Q: The target is a bacterial DUF4258 domain-containing protein.

Target sequence: MKEIIYSSHLKFRIKMRNIPFLLPKQIYQNAKERYFDVATGNKVAIKRVLYNGGERDMMVAYEENTSEIILITIHPLKLLQKFNRIKTKRWKKL

Starting minibinder: MPLFTAREYRDAIAFAVDYVVRFDLEDARDELREIFDQAAEDGVLTYQEGLDAARRRVDELRSQ

In silico complex, binder last:
Amino acid sequence: MKEIIYSSHLKFRIKMRNIPFLLPKQIYQNAKERYFDVATGNKVAIKRVLYNGGERDMMVAYEENTSEIILITIHPLKLLQKFNRIKTKRWKKL
Amino acid sequence: MPLFTAREYRDAIAFAVDYVVRFDLEDARDELREIFDQAAEDGVLTYQEGLDAARRRVDELRSQ
């Protein structure tokens, strides 16, 4: 199993947005939707989760090498953002 | 008590600027605004100090 590492920016982001510390890891581990983001060169995991009292899609951007998964940042994902990124081929399904 | 130190805010600004400059990403611009607003709310950086930090990072990247 590859080690999952939180980047410094992810730690900042989860604290700033008051996101539960384990949520980014849980999204990465349990997501069934994954994309390669051609704009950044990162991978993206998407999962519908309980956030701020309601369900919504959350994305986690990550890098993967042979021994490590580095979680880079986390954002709520708007429905139109997801569709536009797929339509424009910025996100390619993994 | 502030949520982050001035150094932590400046590091986060630099990270977001890197994404704006290198990838032109709308999410990174939104994040910069959030960081500026939070730092000002905390009283750790004024909004203008946040903008100045972002400008300095842009200048650094363009001189590389």
């Amino acid at each position: 199993m590859k080690e999952i590492i939180y980047s410094s920016h992810l730690k900042f982001r989860i604290k700033m947005r008051n996101i539960p510390f384990l949520l980014p890891k849980q999204i990465y581990q349990n997501a069934k939707e994954r994309y390669f983001d051609v704009a950044t060169g990162n991978k993206v995991a998407i999962k519908r989760v309980l956030y701020n009292g309601g369900e919504r899609d959350m994305m986690v951007a990550y890098e993967e090498n042979t021994s490590e998964i580095i979680l880079i940042t986390i954002h709520p994902l708007k429905l139109l953002q997801k569709f536009n990124r797929i339509k424009t081929k910025r996100w390619k399904k993994l | 008590m502030p949520l982050f130190t001035a150094r932590e805010y400046r590091d986060a600004i630099a990270f977001a600027v890197d994404y704006v400059v290198r990838f032109d990403l709308e999410d990174a611009r939104d994040e910069l605004r959030e960081i500026f607003d939070q730092a000002a709310e905390d009283g750790v950086l004024t909004y203008q100090e946040g903008l100045d930090a972002a400008r300095r990072r842009v200048d650094e990247l363009r001189s590389q």

A: All the structures and outcomes that follow come from computation, not from experiment.

Q: What does Leu3→Tyr + Tyr19→Ser + Asp27→Asn do to the binder?

A: It ranks worse than the start. Originally, Leu3 rests against target Lys15, Tyr19 hydrogen-bonds to target Asn42, and Asp27 engages target Gln81 and Arg85. Serine has less reach, and asparagine lacks the charge for the Arg85 salt bridge. Either could matter, but the candidate has no reliable pose to inspect.

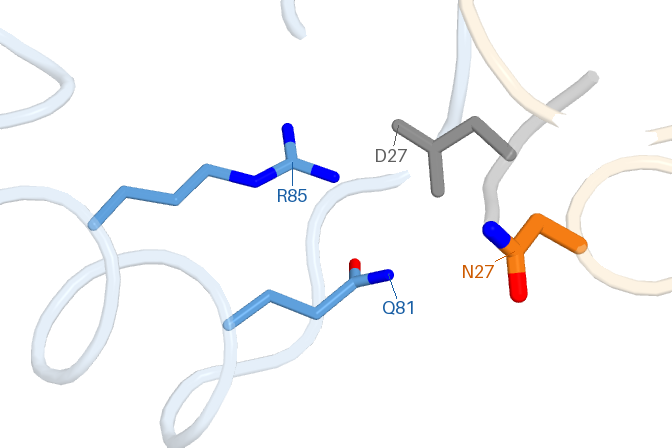
Asp27→Asn overlaid on the earlier pose, with the old side chain gray, the new one orange, and target Gln81 and Arg85 blue. The close-ups each come from a single predicted structure, whose polar contacts are dashed; a bond that most other predictions lack is treated as absent in the text.

Q: What about Tyr19→Thr + Phe23→Glu + Glu34→Arg?

A: The modelled interaction gets weaker. In the start, the loop residue Phe23 lies against target Ala39 and Thr40, while Glu34 on helix 2 pairs with target Arg13 and Arg17. The new contacts are uncertain, but an arginine facing those two plausibly turns attraction into repulsion.

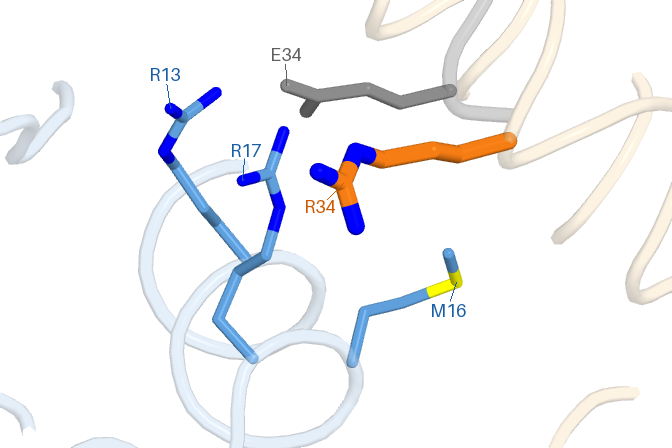
Glu34→Arg beside target Arg13, Met16 and Arg17.

Q: And Leu25→Val + Glu26→His + Glu31→Ile + Ile35→Leu, all on helix 2?

A: This set is predicted to be damaging. Binder positions 25 and 26 only graze the target, but Glu31 hydrogen-bonds to target His9, and Ile35 nestles against target Phe12 and Met16. Isoleucine cannot supply that hydrogen bond, and leucine branches differently. Without a trustworthy pose, these remain possible causes.

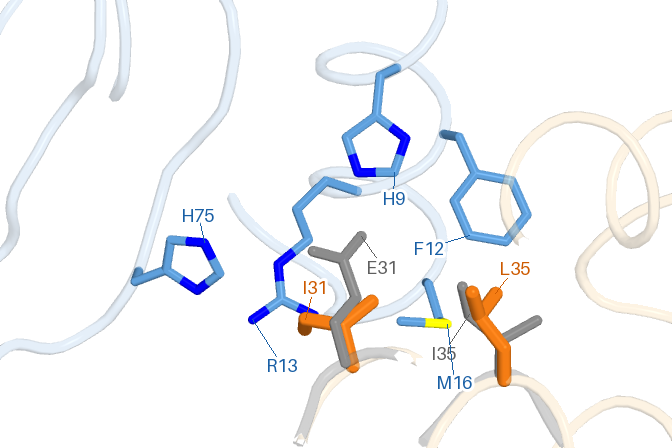
Glu31→Ile + Ile35→Leu overlaid on the earlier pose, with target His9, Phe12, Arg13 and Met16.

Q: How does Phe15→Tyr + Phe23→Tyr + Ala54→Phe fare?

A: It underperforms the start in silico. Phe15 on helix 1 originally sits against target His9 and Ile72. Added hydroxyls may suit the two binder rings poorly, or a bulky residue at 54, away from the interface on helix 3, may disturb the fold. The binder's placement is too uncertain to tell.

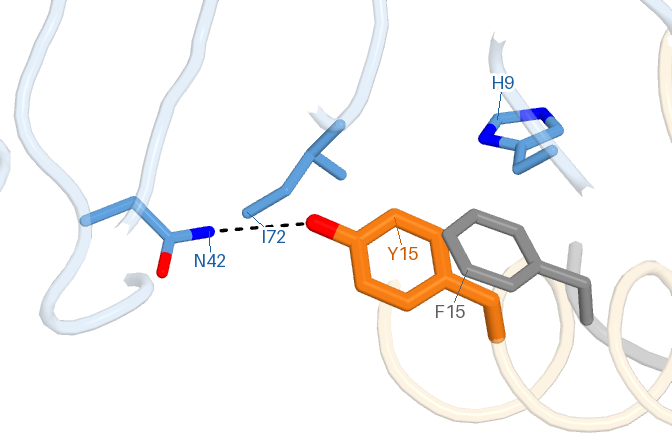
Phe15→Tyr near target His9, Asn42 and Ile72.

Q: What happens with Phe15→Asn + Asp27→Gln + Ile35→Glu?

A: These mutations are predicted to destabilize the complex. No dependable pose emerges, but two hydrophobic contact residues turn polar and the partner of target Arg85 loses its charge. Glutamate at 35 would probably be costly to bury against target Phe12 and Met16.

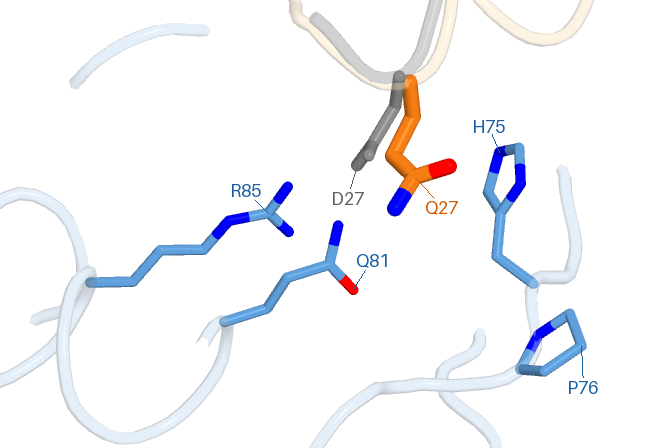
Asp27→Gln overlaid on the earlier pose, near target His75, Gln81 and Arg85.

Q: How about Phe15→Tyr + Val17→Ile + Tyr19→Asn + Phe23→Glu?

A: It ranks worse, and its docking is unresolved. Binder Val17 has no lasting contact to lose. Likelier costs are shortening residue 19, which reaches target Asn42, and replacing the ring against target Ala39 and Thr40 with a charge.

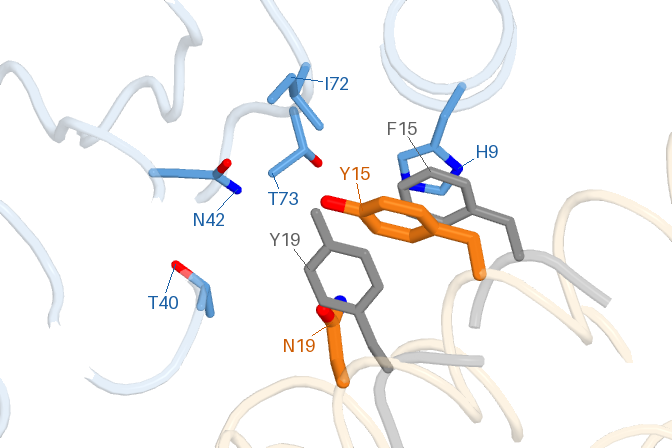
Phe15→Tyr + Tyr19→Asn with target His9, Thr40, Asn42 and Ile72.

Q: What comes of Leu3→Gly + Phe4→Ser + Leu25→Lys?

A: The modelled interaction weakens. Phe4, in the binder's opening loop, originally covers target Phe12, Lys15 and Met16, with Leu3 also against Lys15. Glycine and serine offer little nonpolar surface and may loosen the loop, though there is no clear pose to confirm it.

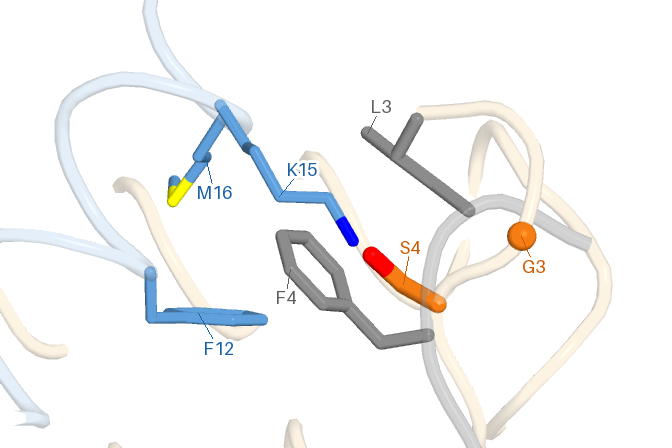
Phe4→Ser + Leu3→Gly by target Phe12, Lys15 and Met16.

Q: And Phe15→Gln + Asp27→Tyr + Ile35→Lys + Gln38→Tyr?

A: This candidate is predicted to be damaging and cannot be placed reliably. It gives up hydrophobic side chains at 15 and 35 and the acid facing target Arg85. Lysine also brings positive charge toward an already basic target helix, which may add to the cost.

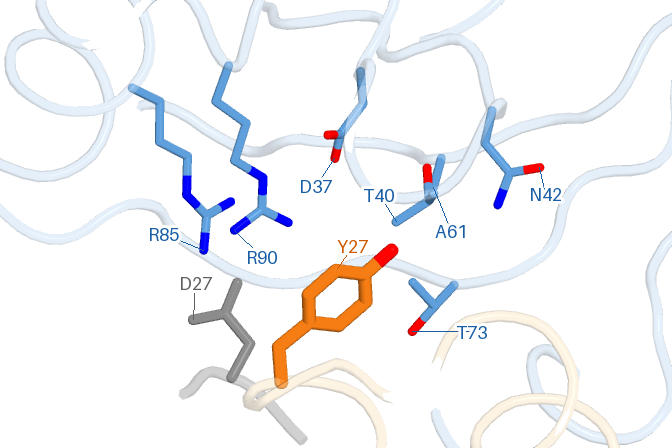
Asp27→Tyr with target residues including Asp37, Asn42, Arg85 and Arg90.

Q: What does Leu3→Trp + Tyr9→Val + Asp27→Lys give?

A: It underperforms in silico, so the start remains the best design so far. Tyr9 on helix 1 leans on target Phe12, which valine may not reach, and lysine at 27 could repel target Arg85. Both ideas rest on the old contacts, as the new arrangement is uncertain.

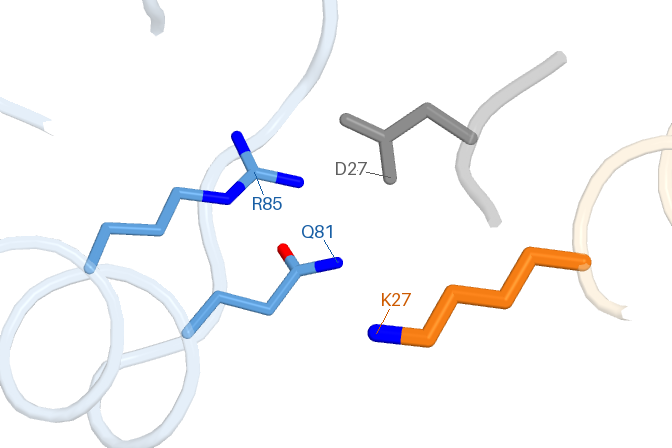
Asp27→Lys overlaid on the earlier pose, beside target Gln81 and Arg85.

Q: What about Ala16→Glu + Tyr19→His + Glu34→Asp + Glu41→Arg?

A: It ranks far better and becomes the best design so far, so all four mutations carry forward. Where alanine has no stable contact, Glu16 on helix 1 hydrogen-bonds to target His9 and forms a salt bridge with target Arg13. The shorter Asp34 keeps the bridge to target Arg17 but not to Arg13. Binder His19 and Arg41 make no lasting contact.

Elsewhere, binder Asp24 gains bridges to target Arg85 and Arg90, and Asp27 a hydrogen bond to target His75, while Glu31 loses its bond to target His9. Better pairing of acids with this basic surface is a likely explanation, though no single mutation can be credited.

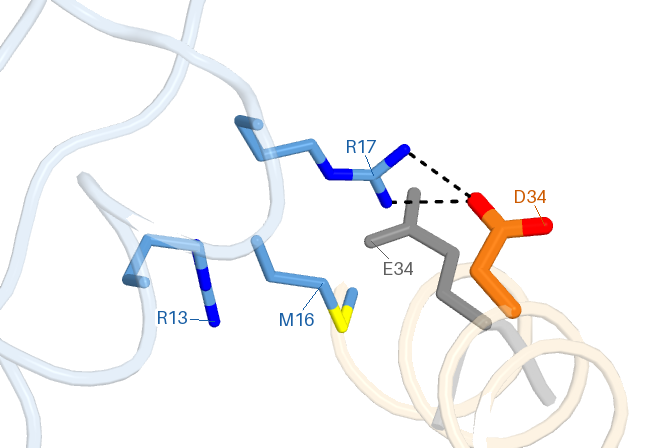
Glu34→Asp with target Arg13, Met16 and Arg17.

Q: From there, what does Val20→Asp + Arg55→Gln + Ser63→Asn do?

A: It is predicted to be tolerated, ranking about the same, and is not kept. Position 20 on helix 1 and the two on helix 3 have no persistent target contact before or after. Binder Asp27 gains a salt bridge to target Lys78 without evident benefit.

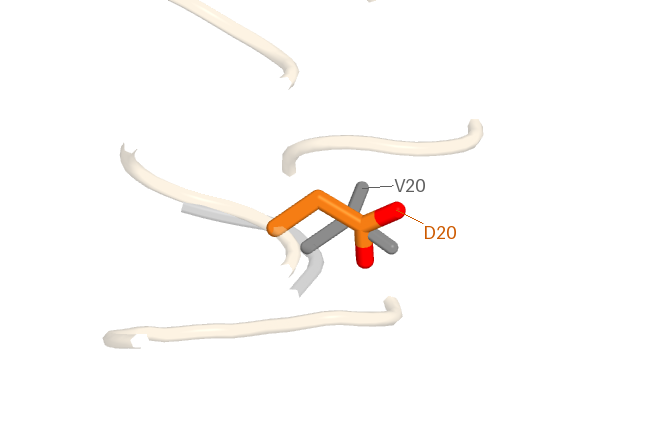
Val20→Asp, with no target residue near enough to draw.

Q: And Leu3→Tyr + Tyr9→Gly + Phe15→Thr + Glu31→Asp?

A: The modelled interaction gets far weaker, with no credible pose. The binder loses rings that meet target Phe12, His9 and Ile72, and glycine may loosen helix 1. In the best design so far, Glu31 bridges target Arg13 and Arg17, and aspartate may be too short to do likewise.

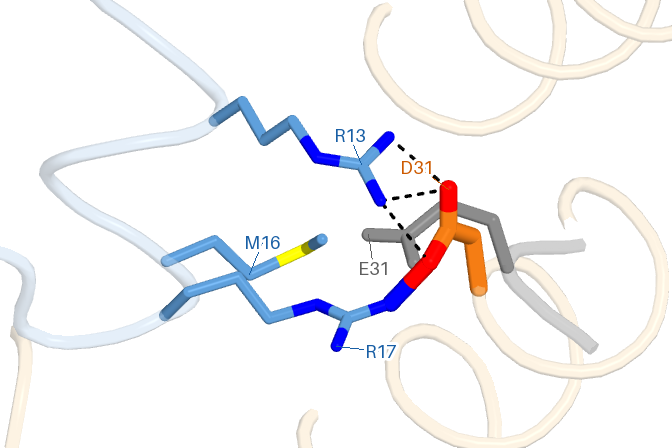
Glu31→Asp near target Arg13, Met16 and Arg17.

Q: How does Leu3→Phe + Tyr9→Lys + Glu31→Val compare?

A: It is predicted to be severely damaging. Valine cannot form the salt bridges of binder Glu31, and lysine replaces an aromatic partner of target Phe12 with a positive charge. Both are plausible causes, although the new geometry is unresolved.

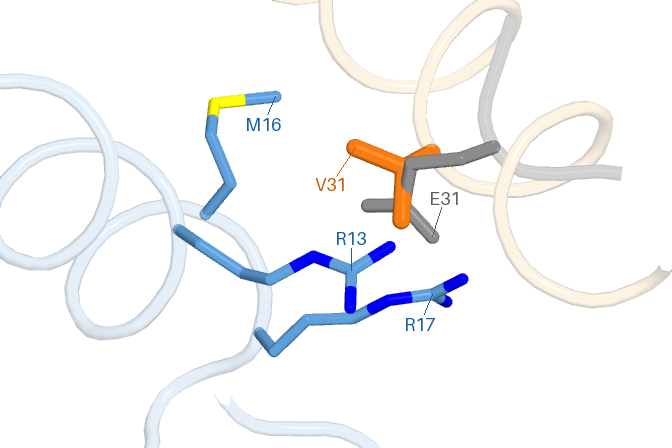
Glu31→Val near target Arg13, Met16 and Arg17.

Q: What happens with Phe15→Leu + His19→Tyr + Gln38→Phe?

A: This ranks far worse. Binder Leu15 keeps contact with target His9 but loses Ile72, which the restored Tyr19 merely brushes. Phe38 settles onto target Met16, and binder Glu26 gains a hydrogen bond to target Gln81. Those gains apparently fail to offset the losses, which include Leu3's backbone hydrogen bond to target Lys15 and the salt bridges of binder Asp24.

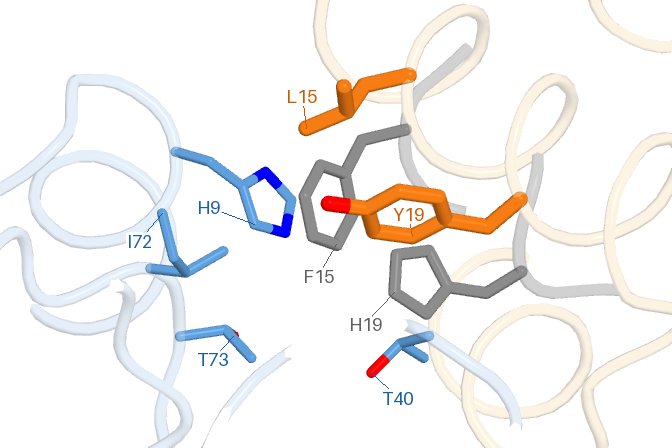
Phe15→Leu + His19→Tyr with target His9, Thr40, Ile72 and Thr73.

Q: What about Phe4→Leu + Glu26→Gln + Asp27→Ser + Asp30→Asn?

A: These are predicted to destabilize the complex greatly. Neutralizing the helix 2 acids removes salt bridges from 26 and 30 to target Lys78, and leaves 27 only a hydrogen bond to target Arg85. Leu4 still touches target Phe12 but not Lys15 or Met16. The binder shifts, gaining hydrogen bonds to target Thr73 and Asn42 while its Phe23 leaves target Ala39 and Thr40. Lost charge and lost packing may both contribute.

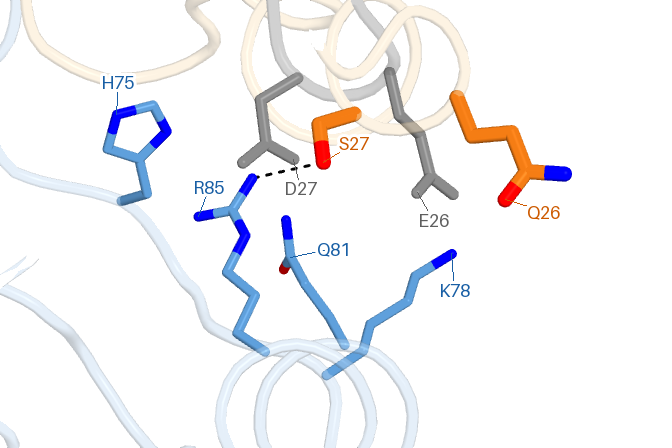
Asp27→Ser + Glu26→Gln with target His75, Lys78, Gln81 and Arg85.

Q: And Leu3→Arg + Phe15→Tyr + Asp34→Glu?

A: It underperforms the best design so far in silico. Arg3 trades leucine's packing on target Lys15 for Met16, hydrogen-bonding to both backbones and to target Asn18. Tyr15 keeps phenylalanine's contacts. Glu34 touches target Met16 and Arg17 but lacks aspartate's salt bridge, and binder Asp24 loses its bridge to target Arg90. The lost charge pairs may outweigh the new hydrogen bonds.

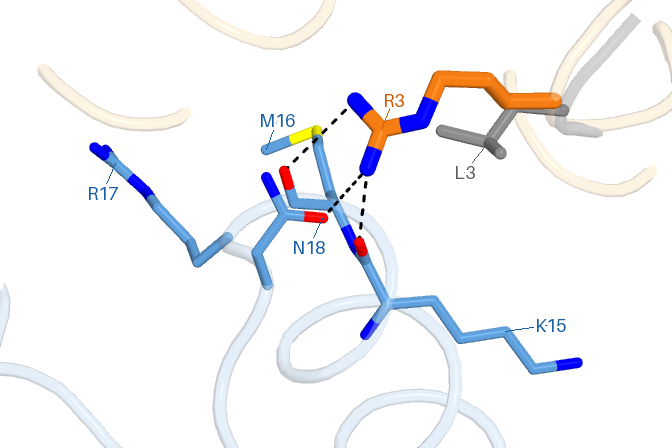
Leu3→Arg beside target Lys15, Met16, Arg17 and Asn18.

Q: How does Val20→Asp + Val21→Gly + Asp59→Glu fare?

A: It is predicted to be advantageous, and all three mutations are kept. Unlike valine, Asp20 bridges target Arg85 and Arg90, taking over from binder Asp24 despite the nearby like charge of target Asp37. Binder His19 replaces Phe23 against target Thr40, and Glu31 gains contact with target His75 and a backbone hydrogen bond to target Arg13.

Positions 21 and 59 have no stable target contact before or after. Since Asp20 finds no partner in the earlier candidate that retains Val21, glycine may let the loop adjust and bring it within reach, but no candidate isolates that effect.

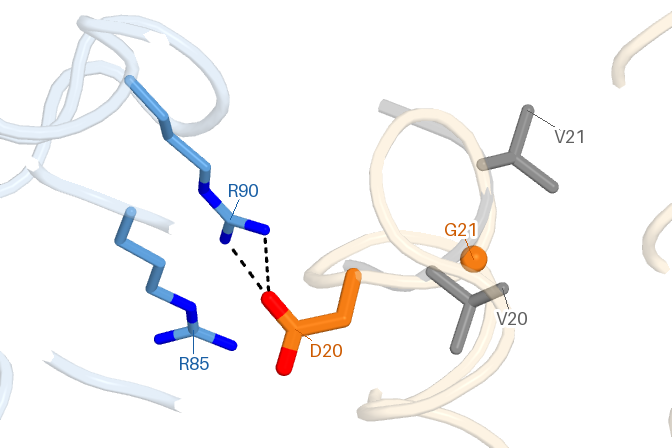
Val20→Asp + Val21→Gly near target Arg85 and Arg90, with the old binder overlaid on the new pose.

Q: Which design is best overall?

A: That one, which ranks far better than the start and has a confidently predicted interface. It carries Ala16→Glu + Tyr19→His + Val20→Asp + Val21→Gly + Glu34→Asp + Glu41→Arg + Asp59→Glu.

Final sequence: MPLFTAREYRDAIAFEVDHDGRFDLEDARDELRDIFDQAARDGVLTYQEGLDAARRRVEELRSQ

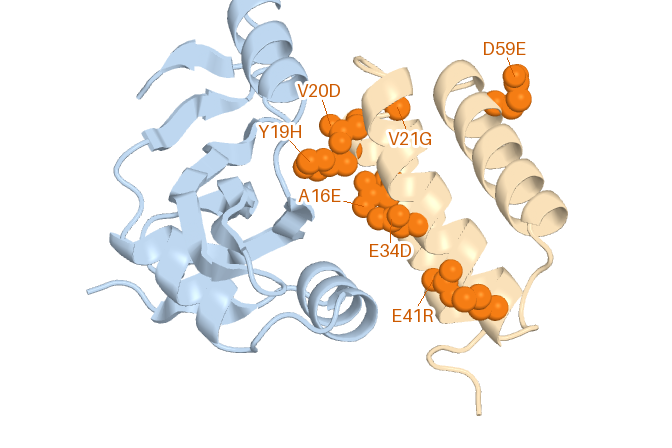
The whole final complex, with the target pale blue, the binder pale orange and side chains that differ from the start as orange spheres.

Q: What does this target want from a binder?

A: The predictions favor hydrophobic contacts supported by well-placed acids. Binder Leu3, Phe4, Tyr9, Ala12 and Ile35 cover the target patch of Phe12, Lys15 and Met16. The binder's Phe15 ring meets target His9 and Ile72, its Phe23 meets Ala39, and its His19 touches Thr40 and hydrogen-bonds to Asn42.

Among the binder's acids, Glu16, Glu31 and Asp34 serve the target's Arg13 and Arg17 cluster. Asp20, next to a flexible Gly21, pairs with target Arg85 and Arg90, Asp27 with Arg85, and Asp30 with target Lys78.

The predictions disfavor candidates that neutralize or reverse the interface acids, or make the hydrophobic anchors smaller or polar. Even conservative swaps appear among the poorer candidates, so reach and shape probably matter too. Because the mutations always come in groups, this overall pattern is better supported than the choice at any one position.